# Nanobody variants against an SH3b domain-containing protein

The target is an SH3b domain-containing protein from Methylobacteriaceae: MRRVLPLSAATLLLGSGAALAEPEPFRVSGLPSGGSLTIREAPDADAAPVETIPVGRRLLGFGCTKETPSGNTWCRVKFGPAVGWARRRYLSPD

The starting nanobody, numbered sequentially along its chain: QVQLVESGGGMVQPGGSLRLSCAASGFTSSYDSMSWVRRAPGKGPEWVSDIRKDGSRIWYADSVKGRFTISRDNAKNTLYLQMNSLKPEDTALYYCARTYFYGRRLKWHWGQGTQVTVSS

Computed backbone of the complex, before any changes:
């Protein structure tokens, strides 16, 4: 029996615990030592700040867009319970 | 009690369309933003689109821009996602999410999700 077709499809449809992946982890980087990244309520540097995250701290990423007022790429992120937007430039895959 | 109930998911062929709805109850804040977030099998949650409560600002993930359209009807307290030109990689559980202020922080509240399956 070929393992490829029925196992792959059936496993994907029946898997529950193995299908739960975590959001992409990032670290704040590309800023001076002691610096912080401001996450904001919109993907815009003029938007109200939500939280500041020290360099080296971790946060979770949910996807990005370059359709922003500045043309810079911003990502939807979560830091603990706080949700907001951060410049992609200051996020390193962790 | 705050509740978000998604509907309109189903099975479609590649290139097809679906319209998702999210009925919201238990809150009336005009300052909330609403979002669509999806979780594909074996992958983490992926943000899809945001809309402010007043409809003034809309954003899309690059992966769906030009194919998906977010909208809301505040009189019905309902959020929509029109999905066109669907691809197999759009297969996921789609959640409606409410973004609200708690103090100075923005938080998410998620519904239970509606399944979208794009396959031949």
């Amino acid at each position: 029996m070929r393992r490829v077709l029925p196992l792959s499809a059936a496993t994907l449809l029946l898997g529950s615990g193995a299908a739960l992946a975590e959001p992409e982890p990032f670290r704040v980087s590309g800023l001076p030592s002691g610096g912080s990244l401001t996450i904001r309520e919109a993907p815009d540097a003029d938007a109200a700040p939500v939280e500041t995250i020290p360099v080296g701290r971790r946060l979770l990423g949910f996807g990005c867009t370059k359709e922003t007022p500045s043309g810079n790429t911003w990502c939807r992120v979560k830091f603990g319970p706080a949700v907001g937007w951060a410049r992609r430039r200051y996020l390193s895959p962790d | 009690q705050v509740q978000l109930v998604e509907s309109g998911g189903g099975m479609v062929q590649p290139g097809g369309s679906l319209r998702l709805s999210c009925a919201a109850s238990g809150f009336t804040s005009s300052y909330d933003s609403m979002s669509w977030v999806r979780r594909a099998p074996g992958k983490g949650p992926e943000w899809v689109s945001d809309i402010r409560k007043d409809g003034s600002r809309i954003w899309y993930a690059d992966s769906v821009k030009g194919r998906f359209t977010i909208s809301r009807d505040n009189a019905k307290n309902t959020l929509y996602l029109q999905m066109n030109s669907l691809k197999p990689e759009d297969t996921a559980l789609y959640y409606c999410a409410r973004t609200y202020f708690y103090g100075r922080r923005l938080k998410w509240h998620w519904g239970q999700g509606t399944q979208v399956t794009v396959s031949s």

All structures and effects below are predictions from a structural model, plausible but untested by experiment.

## Asp50Gln/Trp59Leu

Problem: In the binder's CDR2, Asp50 forms a salt bridge with target Arg76, and Trp59 rests against target Ala42 and Pro43. What does Asp50Gln/Trp59Leu do?

Solution: It is predicted to destabilize the complex, so the starting design remains the parent. The mutant cannot be placed reliably on the target. Either the lost charge or the lost aromatic surface could be responsible.

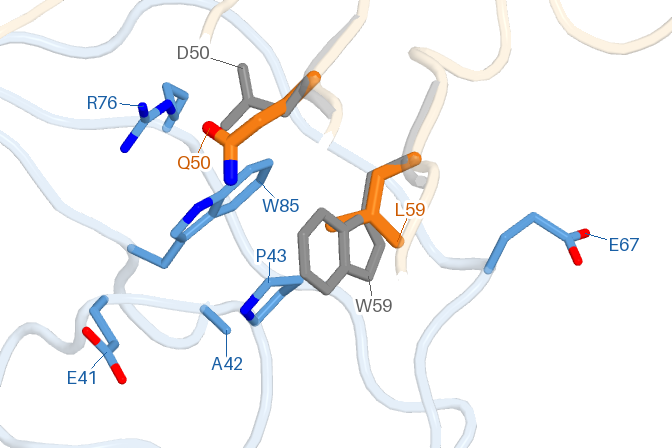
Asp50Gln/Trp59Leu laid onto the parent's pose, with old side chains gray, new ones orange and target residues, including Ala42, Pro43 and Arg76, blue. Dashes in these pictures mark polar contacts in a single prediction; the description keeps to bonds found in a majority of the models.

## Thr99Pro/Phe101His

Problem: In CDR3, Thr99 hydrogen-bonds to target Arg76, while Phe101 grazes target Glu41. How does Thr99Pro/Phe101His fare?

Solution: The pair is predicted to destabilize the complex, and no dependable pose emerges. Proline may distort the loop, though its effect cannot be separated from histidine's.

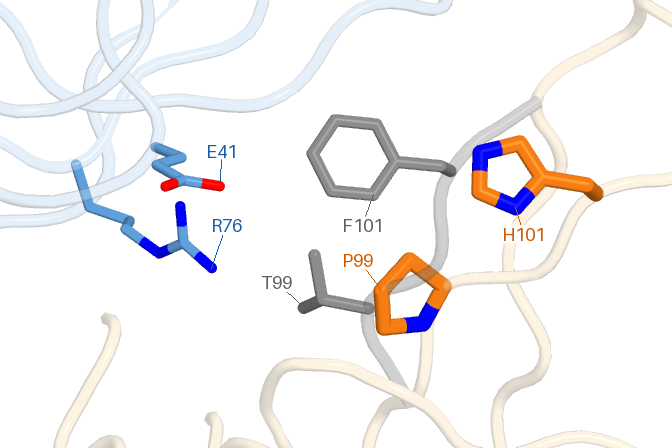
Thr99Pro/Phe101His on the parent's pose, with target Glu41 and Arg76.

## Trp108Ile

Problem: Trp108 in CDR3 lies against the target's strand residues Phe62, Arg76 and Val83. What follows from Trp108Ile?

Solution: Destabilization is predicted, with the binder's placement uncertain. Isoleucine is hydrophobic but probably too small to span this surface.

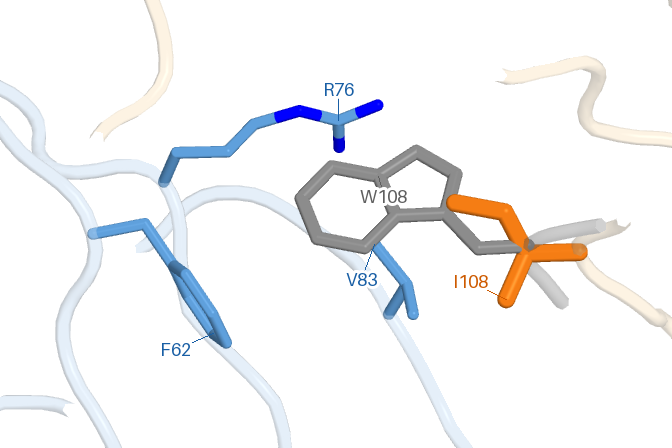
Trp108Ile on the parent's pose, with target Phe62, Arg76 and Val83.

## Trp108Asn

Problem: What if Trp108Asn offers the same three target residues a polar amide?

Solution: This too is predicted to destabilize the complex. Its contacts are uncertain, but a short amide likely cannot replace the broad indole ring.

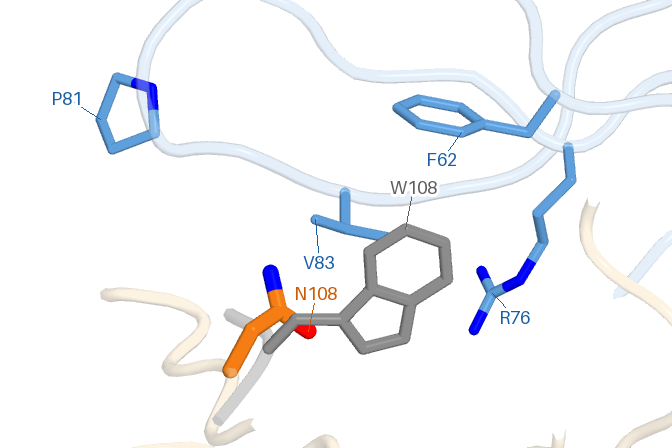
Trp108Asn on the parent's pose, with target Phe62, Arg76, Pro81 and Val83.

## Phe101Tyr

Problem: Phe101Tyr adds a hydroxyl to the CDR3 ring that skims target Glu41. What is the effect?

Solution: The swap is predicted to stabilize the complex greatly, and this mutant becomes the parent. Tyr101 hydrogen-bonds to Glu41, and binder Tyr31 now leans on that glutamate too. The likely benefit is a hydrogen-bond donor for the carboxylate, which phenylalanine's ring lacks.

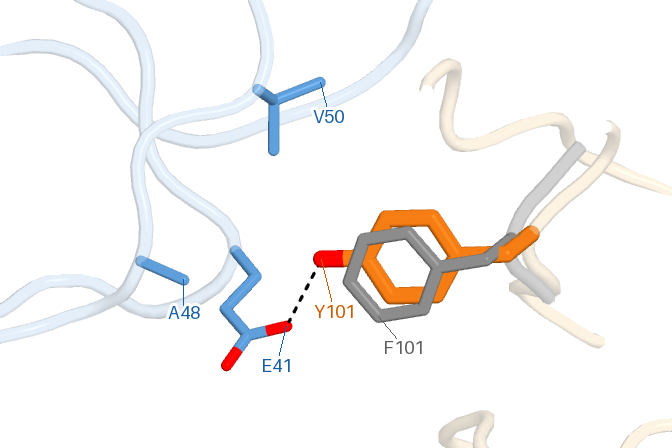
Phe101Tyr with target Glu41, Ala48 and Val50.

## Arg57Phe/Tyr101Lys

Problem: Arg57 in CDR2 forms a salt bridge with target Asp44, and Tyr101 bonds to target Glu41. How does Arg57Phe/Tyr101Lys compare?

Solution: It is predicted to destabilize the complex. Lys101 makes a salt bridge with Glu41, but Phe57 finds no lasting partner and binder Tyr31 loses its packing. The new charge pair apparently cannot offset the combined losses.

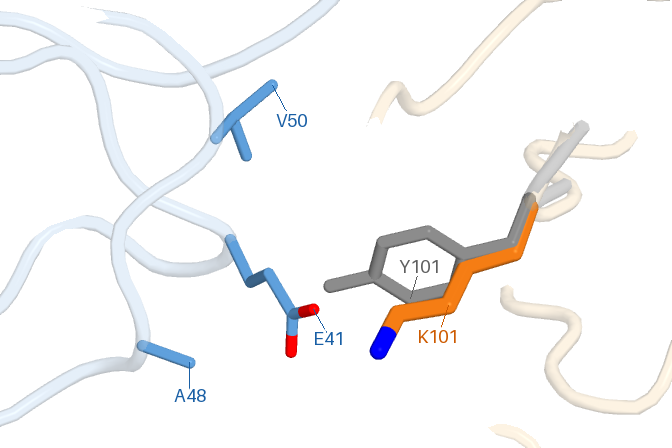
Tyr101Lys with target Glu41, Ala48 and Val50.

## Asp50Lys

Problem: Binder Asp50 pairs with target Arg76. What happens with Asp50Lys?

Solution: Strong destabilization is predicted, without a trustworthy pose. Reversing the charge probably turns attraction to Arg76 into repulsion.

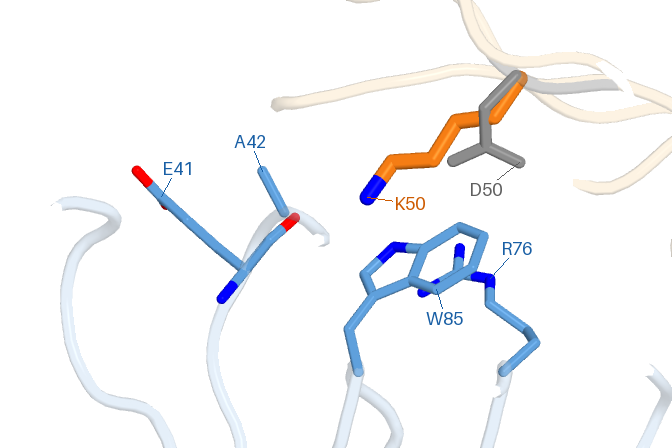
Asp50Lys on the parent's pose, with target Glu41, Arg76 and Trp85.

## Leu106Ser

Problem: Leu106 in CDR3 nestles against target Glu41, Val50 and Val83, and its backbone hydrogen-bonds to that of Val83. What does Leu106Ser change?

Solution: The swap is predicted to destabilize the complex. Ser106 bonds to the Val83 backbone but lacks leucine's packing. Binder Thr99 and Tyr101 gain packing, yet Tyr101 loses its hydrogen bond, and binder Arg105 and Trp108 leave target Ala82 and Arg76, respectively. Leucine may therefore help position the whole loop.

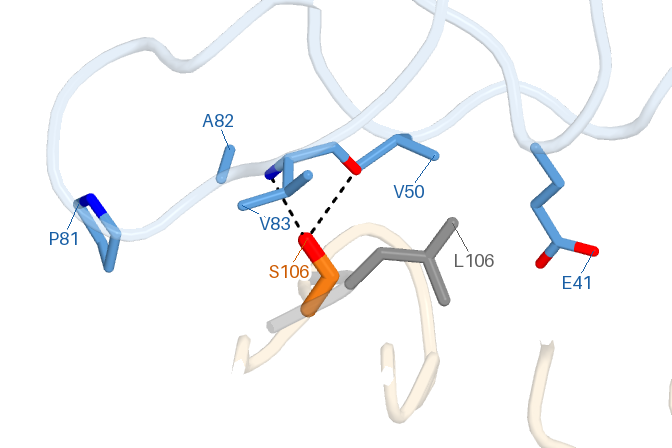
Leu106Ser with target Glu41, Val50, Ala82 and Val83.

## Lys107Leu

Problem: Lys107 in CDR3 only brushes target Pro81 and Val83. What comes of Lys107Leu?

Solution: It is predicted to stabilize the complex and is carried forward. Leu107 settles against Pro81, whose nonpolar ring plausibly suits leucine better than a charged side chain.

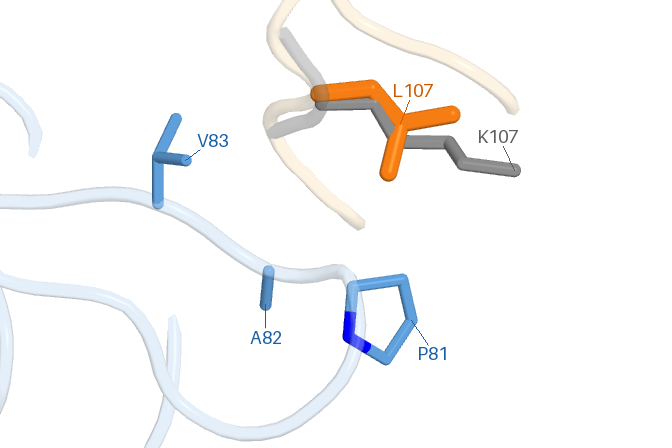
Lys107Leu with target Pro81, Ala82 and Val83.

## Trp108Tyr

Problem: Binder Trp108 still covers target Phe62, Arg76 and Val83. How does another aromatic do in Trp108Tyr?

Solution: The complex is predicted to be greatly destabilized, and the pose is unresolved. Aromatic character alone seems insufficient, suggesting that the indole's size and shape matter.

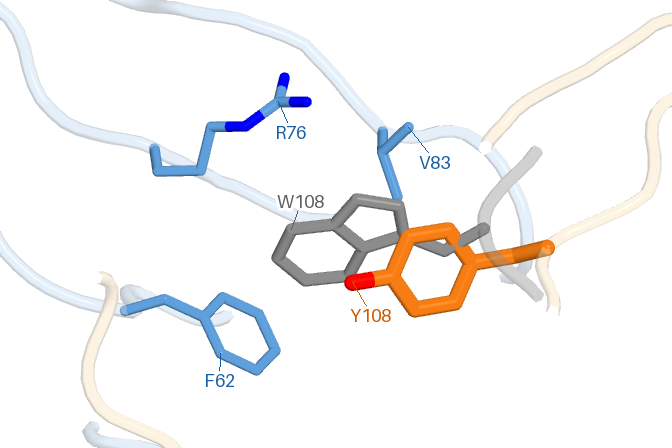
Trp108Tyr on the parent's pose, with target Phe62, Arg76 and Val83.

## Leu106Ser/Trp108Leu

Problem: Together, binder Leu106 and Trp108 contact target Glu41, Val50, Phe62, Arg76 and Val83. What should we expect from Leu106Ser/Trp108Leu?

Solution: The pair is predicted to destabilize the complex severely, leaving no reliable placement. Shrinking both side chains probably strips away much of CDR3's packing.

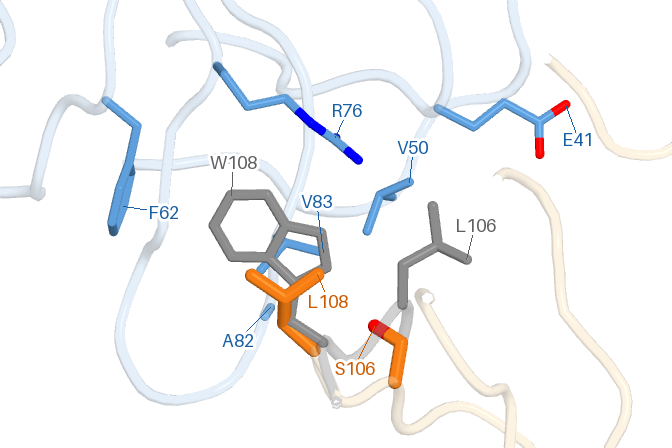
Leu106Ser/Trp108Leu on the parent's pose, with target Val50, Phe62, Arg76 and Val83.

## Asp50Glu/Leu107Val

Problem: Binder Asp50 pairs with target Arg76, and Leu107 sits on target Pro81. Asp50Glu/Leu107Val lengthens one and shortens the other. With what result?

Solution: These swaps are predicted to destabilize the complex. Glu50 keeps the salt bridge, while Val107 only skims target Pro81 and Val83, and binder Arg105 moves against Pro81. Valine's shorter reach or a strained glutamate could explain the cost.

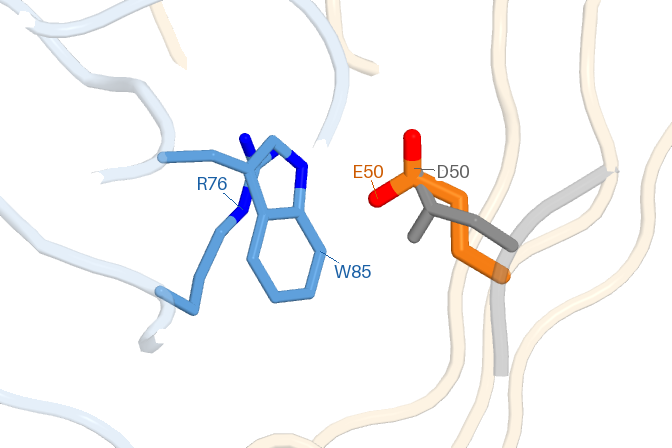
Asp50Glu with target Arg76 and Trp85.

## Trp59Phe/Trp108Asp

Problem: Binder Trp59 meets target Ala42 and Pro43, while Trp108 meets target Phe62, Arg76 and Val83. Where does Trp59Phe/Trp108Asp lead?

Solution: A large destabilization is predicted. The binder shifts, neither new residue holds a contact, and binder Asp50 loses its salt bridge to Arg76. Earlier mutants cast suspicion on position 108, but both swaps may contribute.

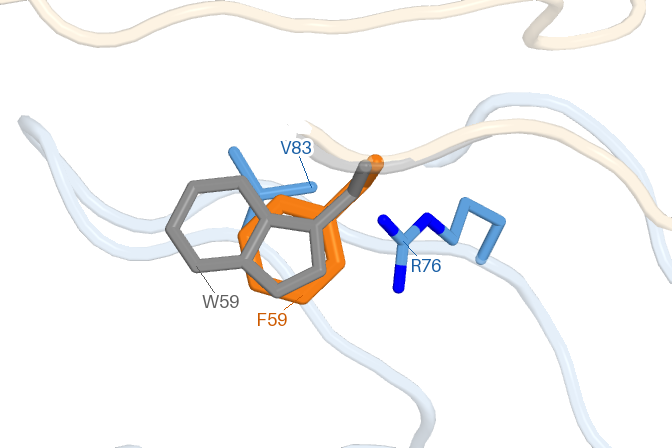
Trp59Phe with the parent laid onto the new pose, showing target Arg76 and Val83.

## Arg57Lys

Problem: Binder Arg57 forms a salt bridge with Asp44 in a target loop. What does Arg57Lys do?

Solution: Predicted stability is about unchanged, and the parent stays. Lys57 makes no persistent contact, so this salt bridge appears to contribute little.

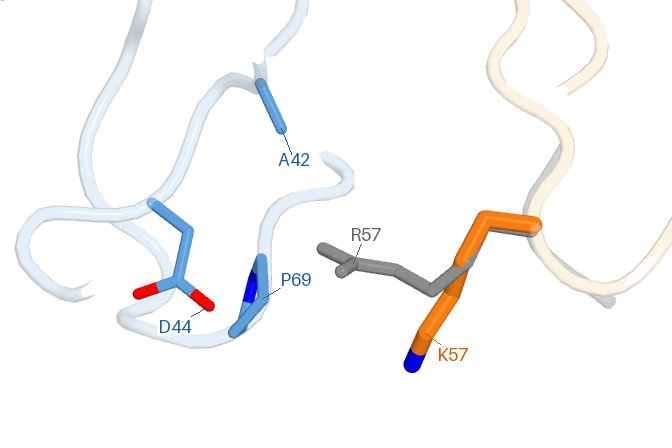
Arg57Lys with target Ala42, Asp44 and Pro69.

## Leu106His

Problem: Binder Leu106 touches the target's acidic Glu41 and nonpolar Val50 and Val83. How does Leu106His fare in this mixed setting?

Solution: It is predicted to destabilize the complex strongly. His106 hydrogen-bonds to Glu41 and keeps the Val50 contact and backbone bond, but no longer packs against Val83. Binder Asp50 and Arg105 gain contacts with target Trp85 and Pro81, respectively. As with serine, lost nonpolar packing may matter, though the contacts hardly explain so large an effect.

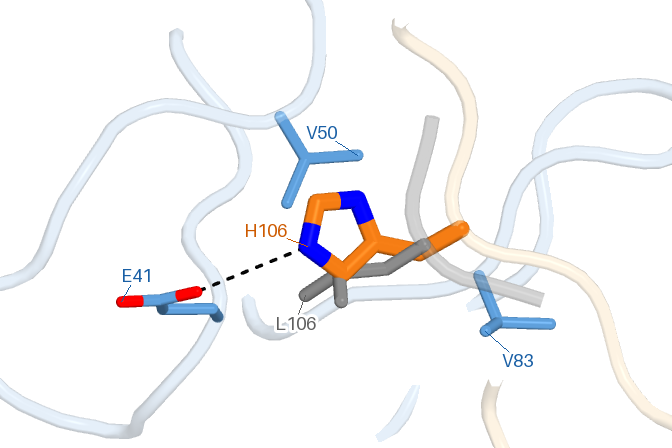
Leu106His with target Glu41, Val50 and Val83.

## Ser29Phe/Thr99Val

Problem: Ser29 in CDR1 has no regular target contact, while Thr99 in CDR3 hydrogen-bonds to target Arg76. What is the effect of Ser29Phe/Thr99Val?

Solution: The pair is predicted to stabilize the complex, and both swaps enter the parent. Phe29 holds no target contact, and Val99 lightly touches target Arg76 and Val83. Binder Tyr101, Arg105 and Trp108 gain packing against target Glu41, Pro81 and Lys78, respectively. CDR3 may sit more snugly, but neither swap can be credited alone.

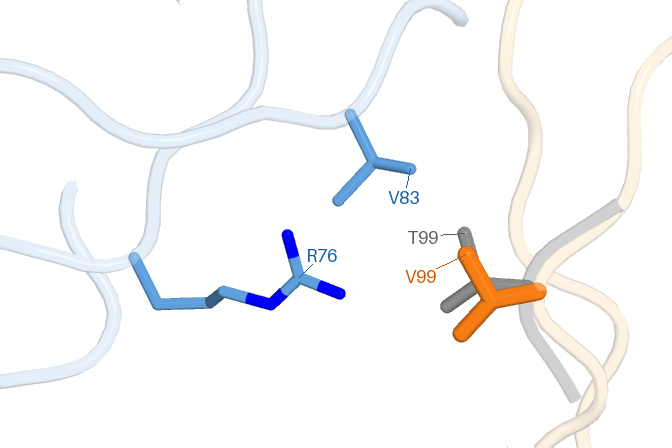
Thr99Val with target Arg76 and Val83.

## Arg52His

Problem: Arg52 in CDR2 forms a salt bridge with target Glu41. What follows from Arg52His?

Solution: The swap is predicted to leave stability much the same and is not kept. His52 has no steady partner. Perhaps binder Tyr101 and Leu106 already engage Glu41 well enough.

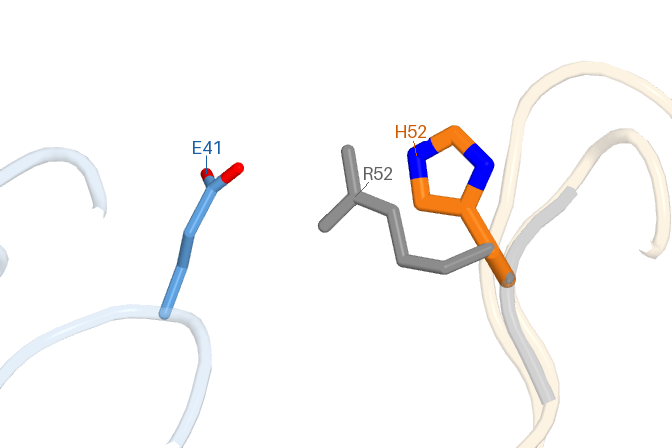
Arg52His with target Glu41.

## Asp50Thr

Problem: Asp50Thr replaces the binder's salt-bridge partner for target Arg76 with a small, neutral, polar residue. How does the complex respond?

Solution: It is predicted to be sharply destabilized, and no pose is convincing. A hydroxyl probably cannot stand in for the negative charge.

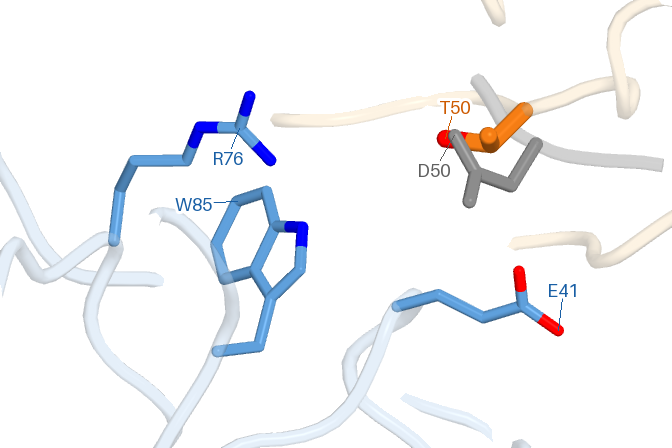
Asp50Thr on the parent's pose, with target Glu41, Arg76 and Trp85.

## Trp108Ile in the current parent

Problem: Binder Trp108 now reaches target Lys78 as well as Phe62, Arg76 and Val83. What does Trp108Ile do here?

Solution: It is predicted to destabilize the complex greatly. Ile108 retains only Val83. Binder Tyr101 gains contact with target Val50, while Arg105 leaves target Pro81. Isoleucine again seems unable to cover the indole's footprint.

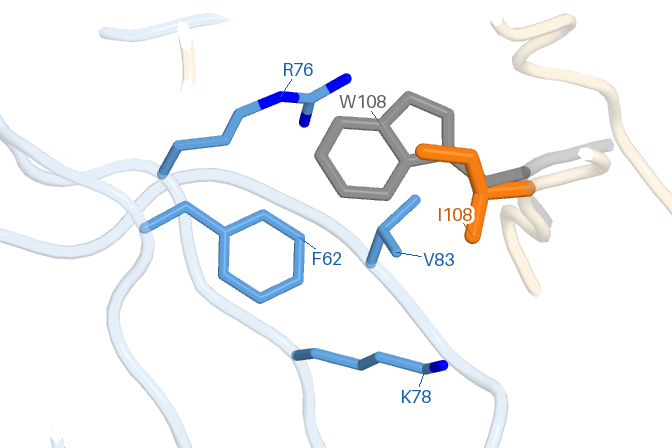
Trp108Ile with target Phe62, Arg76, Lys78 and Val83.

## Ser29Phe/Thr99Val/Phe101Tyr/Lys107Leu

The best design carries these four swaps. Its interface is modelled with confidence, and the complex is predicted to be far more stable than the starting one.

Its sequence: QVQLVESGGGMVQPGGSLRLSCAASGFTFSYDSMSWVRRAPGKGPEWVSDIRKDGSRIWYADSVKGRFTISRDNAKNTLYLQMNSLKPEDTALYYCARVYYYGRRLLWHWGQGTQVTVSS

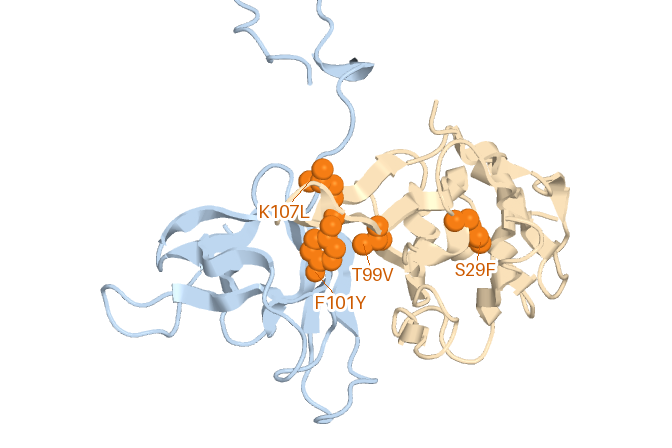
The whole final complex, with the target pale blue, the binder pale orange and side chains that differ from the start as orange spheres.

## What does this target want from a binder?

The predictions favor a CDR3 rich in aromatic and nonpolar side chains: tryptophan at 108 across target Phe62, Arg76, Lys78 and Val83, leucine at 106 against target Val50 and Val83, and leucine at 107 on target Pro81. Binder Phe29 and Val99 are favored as a pair.

The favored polar anchors are tyrosine at 101, bonding to target Glu41, and aspartate at 50, facing target Arg76. The salt bridges from binder positions 52 and 57 each appear dispensable. Binder Trp59 covers target Ala42 and Pro43 but is never varied alone. Framework residues, including Pro45 and Trp47 against target Phe62, add contacts whose importance is untested.

The predictions argue against shrinking Trp108, making position 106 polar, or removing or reversing the charge at 50. They also caution against trading close packing for a new hydrogen bond.